# Fitting a nanobody to a helical face of homoserine kinase

How does a binder cover a greasy patch without stranding the charges beside it? This site on bacterial homoserine kinase poses that problem: its helices present aromatic and aliphatic side chains among acidic and basic ones, and a loop adds a lysine. Burying nonpolar surface is generally favorable, but a charge that loses its water needs another partner.

The target sequence is: MLFLGERAGLIDFYFACTDAYAYDLAICLNAWCFEPDGSYNITKGAGMVAAYREHRALSAAEIAALPTLARGAALRFALTRLVDWLNVPPGALVRPKDPAEYIAKLRFHQRIAGPHELGVAA

The starting nanobody is: EVQLVESGGGVVQPGGSLRLSCAASGFTSDLYAESWVRQAPGKGPEWVSWIIERLGLIFYADSVKGRFTISRDNSKNTLYLQMNSLRPEDTALYYCATDDLRTSRKLSSSQGTLVTVSS

This is the structural model for those sequences.
């Protein structure tokens, strides 16, 4: 099954069924809750979700969707970086960001069983 | 392209206070991580504090928690760092940085302002 062809619409479906802020939270988990060695810091994840809940409720459906939203965000970022890598002009002085960072995050989110592994209580 | 201009650095005695400002322009999306970073002489950069305004998220490094306060004036697109109870180990080049979390393609940063805490 080719992700970029037939199943890209599944990620769009999750966006349509979930509050845009919950997807933005998933983006932030990927951006700030992984350590330089690529490991997920569950304490940072719990802290970020707790801070989010001080300002905006997370429904049970949104909590259950967080791993899927985080996978989608990681895939999107990896693809964006890959496209930038492929389009770097010859002799460019500034390198685009490495897609491998977000591929590793994608693999992490593919392996977890549920939102508790992101640090979400309950 | 996001443009960042910081100000407010200087020399201050231990226990004193300073407020850093970072005026931003050129935002093209609606999800940014805006942060203060410092680099002490001979050391690597250290994230001091960050804010993600769209989600109401604010974080601090343990070394500054309770002493520093990040805030944002949305009408002026200006990020602030209020630094209280300053210590000699807070001496560093301080700069602001933004990361566009919609694309994650480029981190923009200011040039930095020196904060010196000495008796």
């Amino acid at each position: 099954m080719l992700f970029l062809g037939e199943r890209a619409g599944l990620i769009d479906f999750y966006f349509a069924c979930t509050d845009a802020y919950a997807y933005d939270l998933a983006i932030c988990l990927n951006a700030w809750c992984f350590e330089p060695d690529g490991s997920y810091n569950i304490t940072k994840g719990a802290g970020m979700v707790a801070a989010y809940r001080e300002h905006r409720a997370l429904s049970a459906a949104e909590i259950a969707a967080l791993p899927t939203l985080a996978r989608g965000a990681a895939l999107r970022f990896a693809l964006t970086r890959l496209v930038d890598w492929l389009n770097v002009p010859p002799g460019a002085l500034v390198r685009p960001k490495d897609p491998a960072e977000y591929i590793a995050k994608l693999r992490f989110h593919q392996r977890i069983a549920g939102p508790h592994e992101l640090g979400v209580a309950a | 392209e996001v443009q960042l201009v910081e100000s407010g650095g200087g020399v201050v005695q231990p226990g004193g206070s300073l407020r850093l400002s970072c005026a931003a322009s050129g935002f093209t999306s609606d999800l940014y991580a805006e942060s203060w970073v410092r680099q002490a002489p001979g050391k690597g950069p250290e994230w001091v504090s960050w804010i993600i305004e769209r989600l109401g998220l604010i974080f601090y490094a343990d070394s500054v928690k309770g002493r520093f306060t990040i805030s944002r004036d949305n009408s002026k697109n200006t990020l602030y760092l209020q630094m209280n109870s300053l210590r000699p180990e807070d001496t560093a080049l301080y700069y602001c940085a933004t990361d566009d979390l919609r694309t994650s393609r480029k981190l923009s940063s200011s040039q930095g302002t020196l904060v010196t805490v000495s008796s």

Nothing here has been assayed, so all structures and effects on binding are a model's predictions. Residues are numbered sequentially along each chain, with no antibody scheme. Each variant makes one mutation in the incumbent, the best nanobody so far, and is compared with it.

## CDR2 and the target's aromatic residues

What happens when R54K exchanges one basic side chain for another in the binder's CDR2 loop? The predicted effect is neutral, and the incumbent stays. Arg54 rests against the target's Tyr21 and Asp24 and forms a salt bridge with the latter. Lysine loses the packing on Asp24 but keeps the rest, which appears sufficient here.

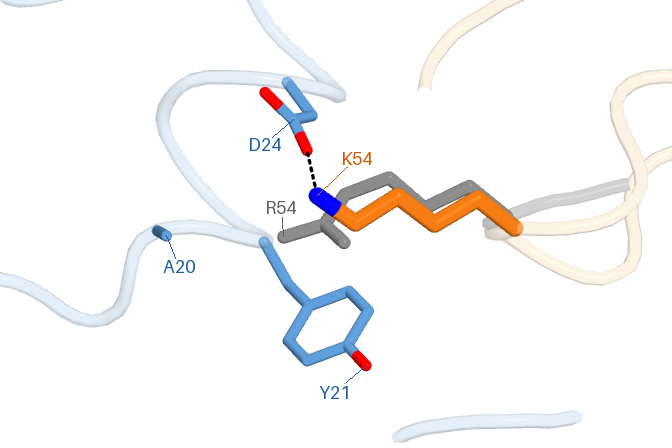
R54K, with the old side chain in gray, the new one in orange, and the target's Ala20, Tyr21 and Asp24 in blue. Here and below, any dashes link polar atoms that lie close in one sampled model; the description keeps to bonds found in a majority of the models.

How does W50V, which shrinks a side chain at the base of CDR2, compare? Predicted binding is about the same, so Trp50 stays. Both tryptophan and valine touch the target's Trp32, suggesting that this nonpolar contact does not require a large ring.

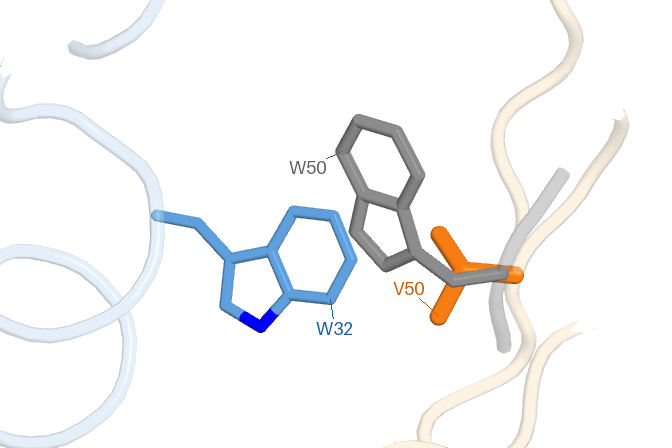
W50V beside the target's Trp32.

## CDR3 and the target's charges

What does D99W do by putting a bulky aromatic in place of an acid in CDR3? Its predicted effect is negative, and it is dropped. The binder's Asp99 pairs with Lys97 in a target loop, whereas the variant cannot be placed reliably. The lost charge pair or the added bulk could be responsible.

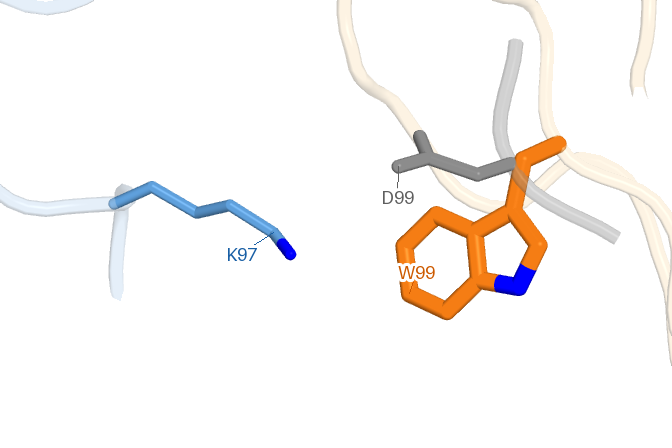
D99W beside the target's Lys97.

What if R102E reverses a charge farther along CDR3? The effect is predicted to be negative, so arginine remains. It forms a salt bridge with the target's Asp24, while the glutamate variant has no dependable modelled arrangement. Repulsion between the acids is a plausible cause.

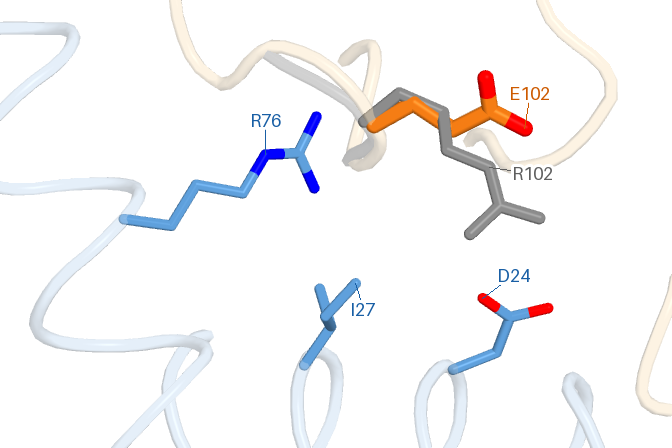
R102E with the target's Asp24, Ile27 and Arg76.

## The surfaces around the target's Tyr21 and Phe77

How does the design respond to L55W, a larger hydrophobic residue in CDR2? The predicted effect is strongly negative, and the incumbent holds. The binder's Leu55 nestles against the target's Tyr21, Asp24 and Tyr52, all on helices. With tryptophan the model finds no convincing fit, perhaps because the rigid ring is too big for that space.

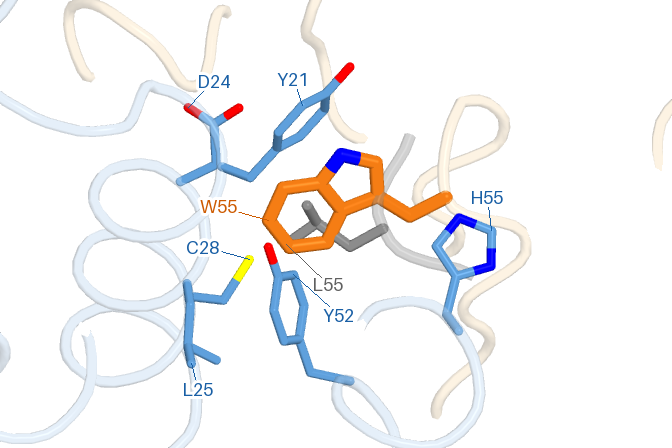
L55W among target residues including Tyr21, Asp24, Cys28 and Tyr52.

What comes of S104E, which gives CDR3 a longer, acidic side chain? Here the predicted effect is positive, and this variant becomes the incumbent. Ser104 touches the target's Phe77 and hydrogen-bonds to its Arg81. Glutamate keeps the Phe77 contact, makes a salt bridge with Arg81 and adds a backbone hydrogen bond with the target's Lys97. An acid probably suits these basic neighbors.

Other contacts shift too. The binder's Leu101 now meets the target's Trp32, while its Ile52 and Phe59 leave the target's Cys28 and Ala51, respectively. Its Arg105 also loses a salt bridge with the target's Asp84.

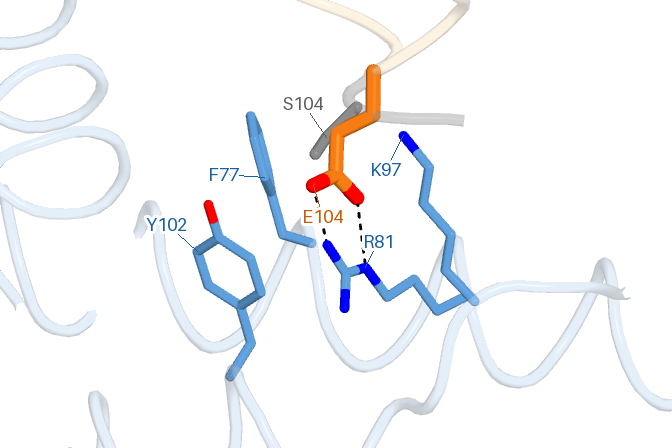
S104E with the target's Phe77, Arg81, Lys97 and Tyr102.

With Glu104 in place, what does the polar substitution L55Q bring? It has a large negative predicted effect and is set aside. Leucine's packing against the target's tyrosines gives way to an uncertain placement. Glutamine is fairly close to leucine in size, so the likely problem is burying an amide without hydrogen-bond partners.

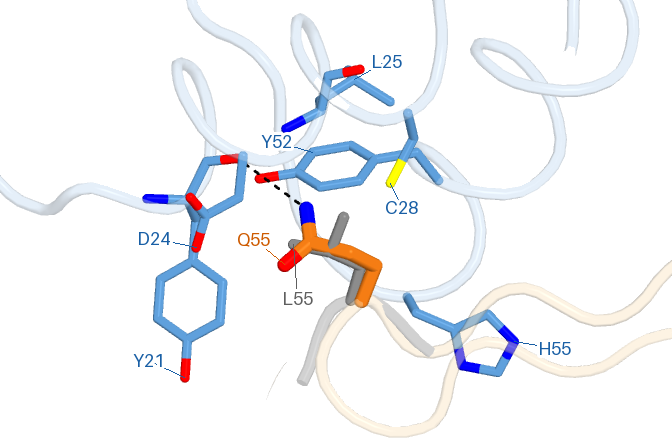
L55Q among target residues including Tyr21, Asp24, Cys28 and Tyr52.

And R54N, which puts a short, neutral amide next door? The predicted effect is again strongly negative, so Arg54 stays. The model cannot settle on a bound structure. Asparagine lacks the charge for arginine's salt bridge with the target's Asp24, and it may also be too short to lie along Tyr21.

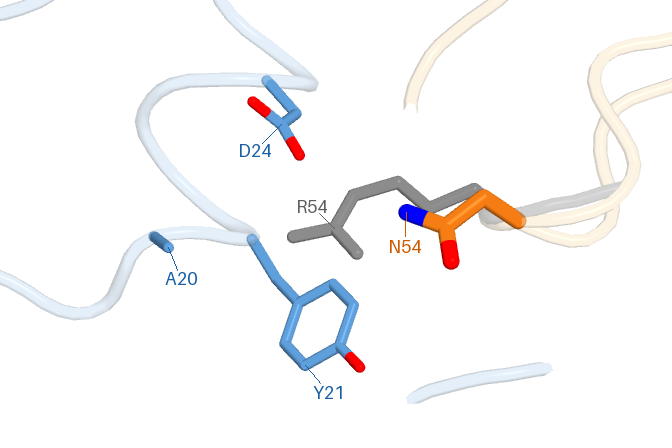
R54N with the target's Ala20, Tyr21 and Asp24.

How does R54K fare now that the binder carries Glu104? The prediction is essentially unchanged, and so is the incumbent. Lysine again gives up packing on the target's Asp24 while keeping the salt bridge and the Tyr21 contact. Set beside asparagine, this points to the value of a long, positively charged side chain.

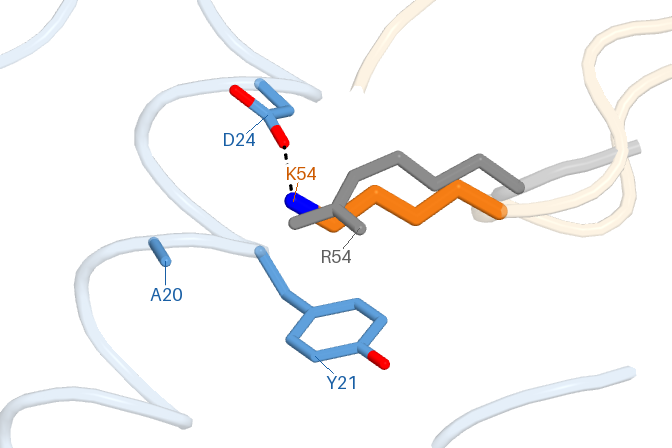
R54K beside the target's Ala20, Tyr21 and Asp24.

## CDR2 and the target's Met48 to His55 stretch

What follows when G56D replaces a flexible CDR2 glycine with an acid? The predicted effect is neutral, and the mutation is not kept. The binder's Gly56 only grazes the target's Ala51 and His55, whereas aspartate leans on His55 and forms a salt bridge with the target's Arg56. The binder's Ile52 also regains the target's Cys28, and its Arg54 makes a backbone hydrogen bond with the target's Arg56. The cost of stripping water from the acid may offset these gains.

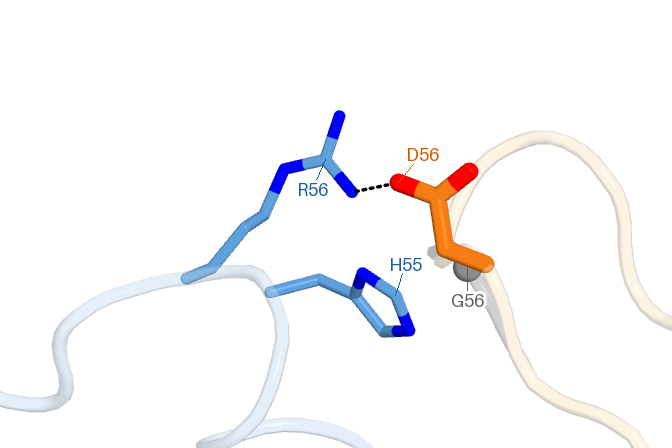
G56D with the target's His55 and Arg56.

What is the result of F59Y, which adds a hydroxyl to a ring on the flank of CDR2? The predicted effect is positive, and Tyr59 joins Glu104 in the incumbent. Phe59 touches the target's Met48, yet tyrosine makes no lasting contact with the target. Instead, the binder's Leu57 gains packing on the target's Cys28 and Met48, and its Arg54 gains a backbone hydrogen bond with the target's His55. The benefit may therefore be indirect, through a reseating of the loop.

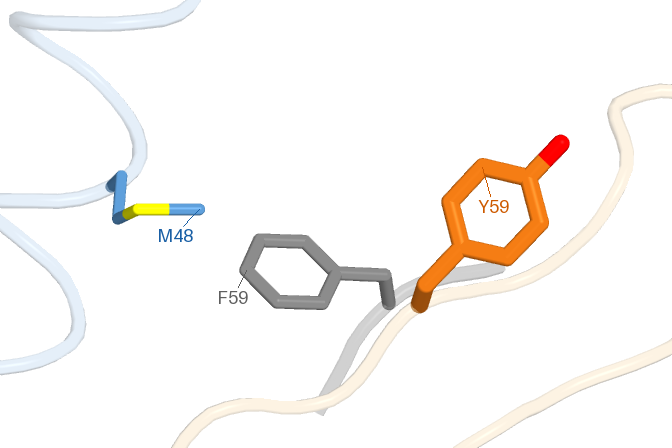
F59Y beside the target's Met48.

What does R54K do in this Tyr59 background? This time the predicted effect is negative, and arginine is retained. Both residues touch the target's Tyr21, pair with its Asp24 and make the backbone hydrogen bond with its His55, so the contacts do not explain the difference. A swap tolerated in one background can carry a cost in another.

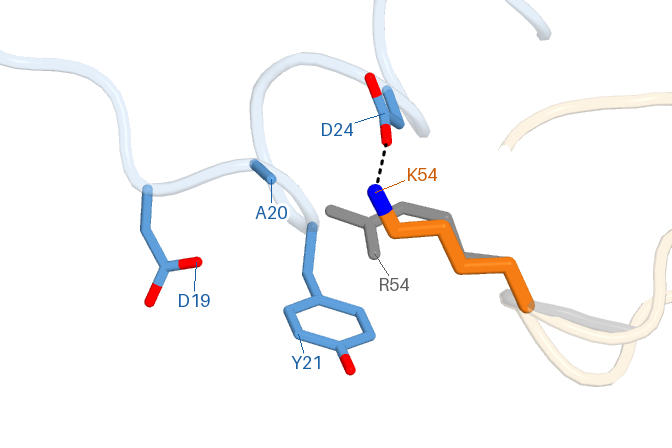
R54K with the target's Asp19, Ala20, Tyr21 and Asp24.

## Around the target's Arg81 and Asp24

How does E104D, which shortens the CDR3 acid by one carbon, compare? Its predicted effect is negative, so glutamate stays. Aspartate preserves the contacts with the target's Phe77, Arg81 and Lys97 and even adds a salt bridge with Lys97. Elsewhere, the binder's Leu31 picks up the target's Ile27, and the backbone hydrogen bond with the target's His55 passes from the binder's Arg54 to Gly56. None of this clearly accounts for the loss, though a shorter reach may strain the fit.

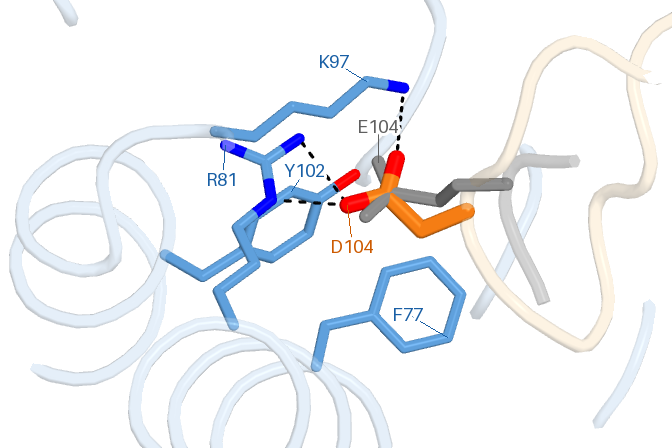
E104D with the target's Phe77, Arg81, Lys97 and Tyr102.

What about R102H, which trades a long cation in CDR3 for a compact, mostly neutral ring? The predicted effect is positive, making this variant the incumbent. Arginine's salt bridge with the target's Asp24 becomes a hydrogen bond, and the binder's Leu31 gains contact with the target's Ile27. Since the binder's Arg54 already pairs with Asp24, a smaller hydrogen-bond donor may serve better than another cation, without the repulsion expected of glutamate.

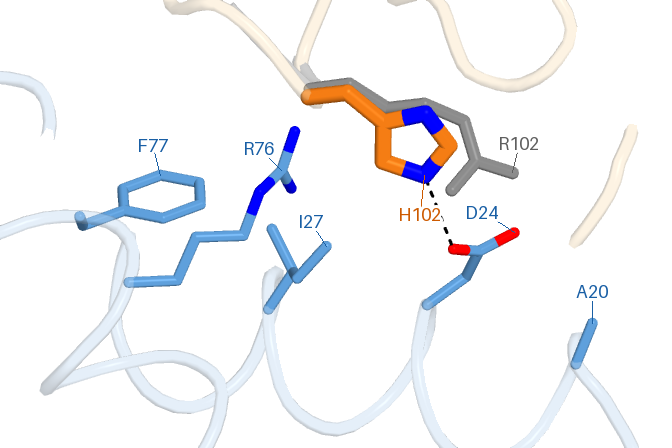
R102H among target residues including Asp24, Ile27, Arg76 and Phe77.

With His102 present, how does E104D turn out? The predicted effect is negative and now large, leaving Glu104 in place. Aspartate again keeps glutamate's contacts and adds the salt bridge with the target's Lys97, while the binder's Arg54 and His102 both gain packing on the target's Asp24. The contacts offer no explanation for so poor a result.

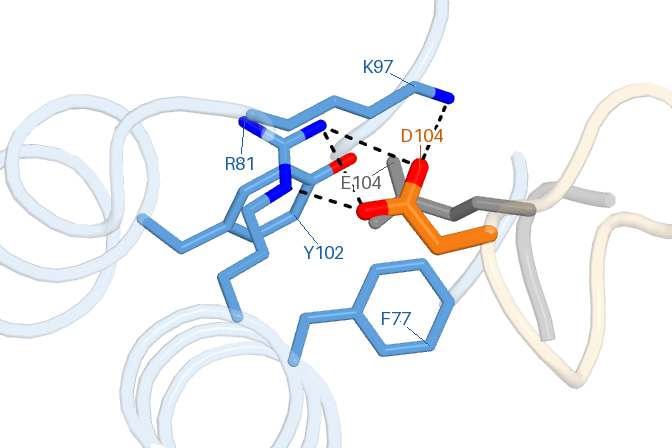
E104D beside the target's Phe77, Arg81, Lys97 and Tyr102.

What happens when L55N places a small amide in CDR2? A strongly negative predicted effect keeps the incumbent as it is. The binder's Leu55 now sits against the target's Asp24, Cys28 and Tyr52, and the asparagine variant yields no trustworthy complex. As with glutamine, a polar group seems ill suited to this largely nonpolar spot.

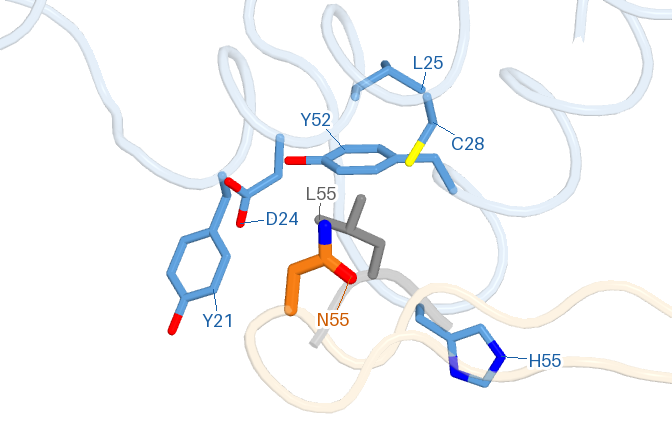
L55N among target residues including Asp24, Leu25, Cys28 and Tyr52.

## The whole interface

The best design overall carries F59Y, R102H and S104E, and its predicted binding is far better than that of the start.

Its sequence is: EVQLVESGGGVVQPGGSLRLSCAASGFTSDLYAESWVRQAPGKGPEWVSWIIERLGLIYYADSVKGRFTISRDNSKNTLYLQMNSLRPEDTALYYCATDDLHTERKLSSSQGTLVTVSS

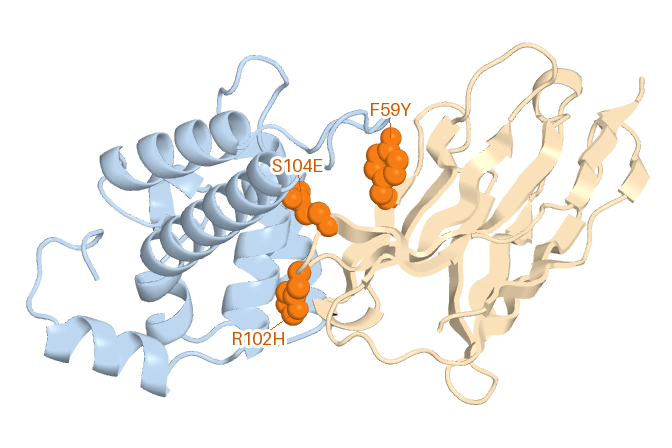
The final complex, with the target in pale blue, the binder in pale orange, and the side chains changed by F59Y, R102H and S104E as orange spheres.

What, then, does this target want? The predictions favor a nonpolar core of contacts. The binder's Leu55 and Leu57 cover the target's Cys28 and Tyr52, its Leu31 meets the target's Ile27, and its Trp50, Ile52 and Leu101 gather at the target's Trp32. Binder position 55 prefers leucine to every alternative tried, while position 50 tolerates valine in the starting background. Tyrosine is favored at 59 despite having no steady contact of its own.

For the target's Asp24, the predictions favor arginine at binder position 54 and a hydrogen-bonding histidine at 102. For its Arg81 and Lys97, they favor an acid with glutamate's reach at 104.

They argue against a bulky ring or an amide at binder position 55, a short neutral residue at 54, an acid at 102 and a shortened acid at 104. Lysine at 54 is an unreliable substitute, and tryptophan at 99 is disfavored, although Asp99's starting salt bridge is not among the final contacts.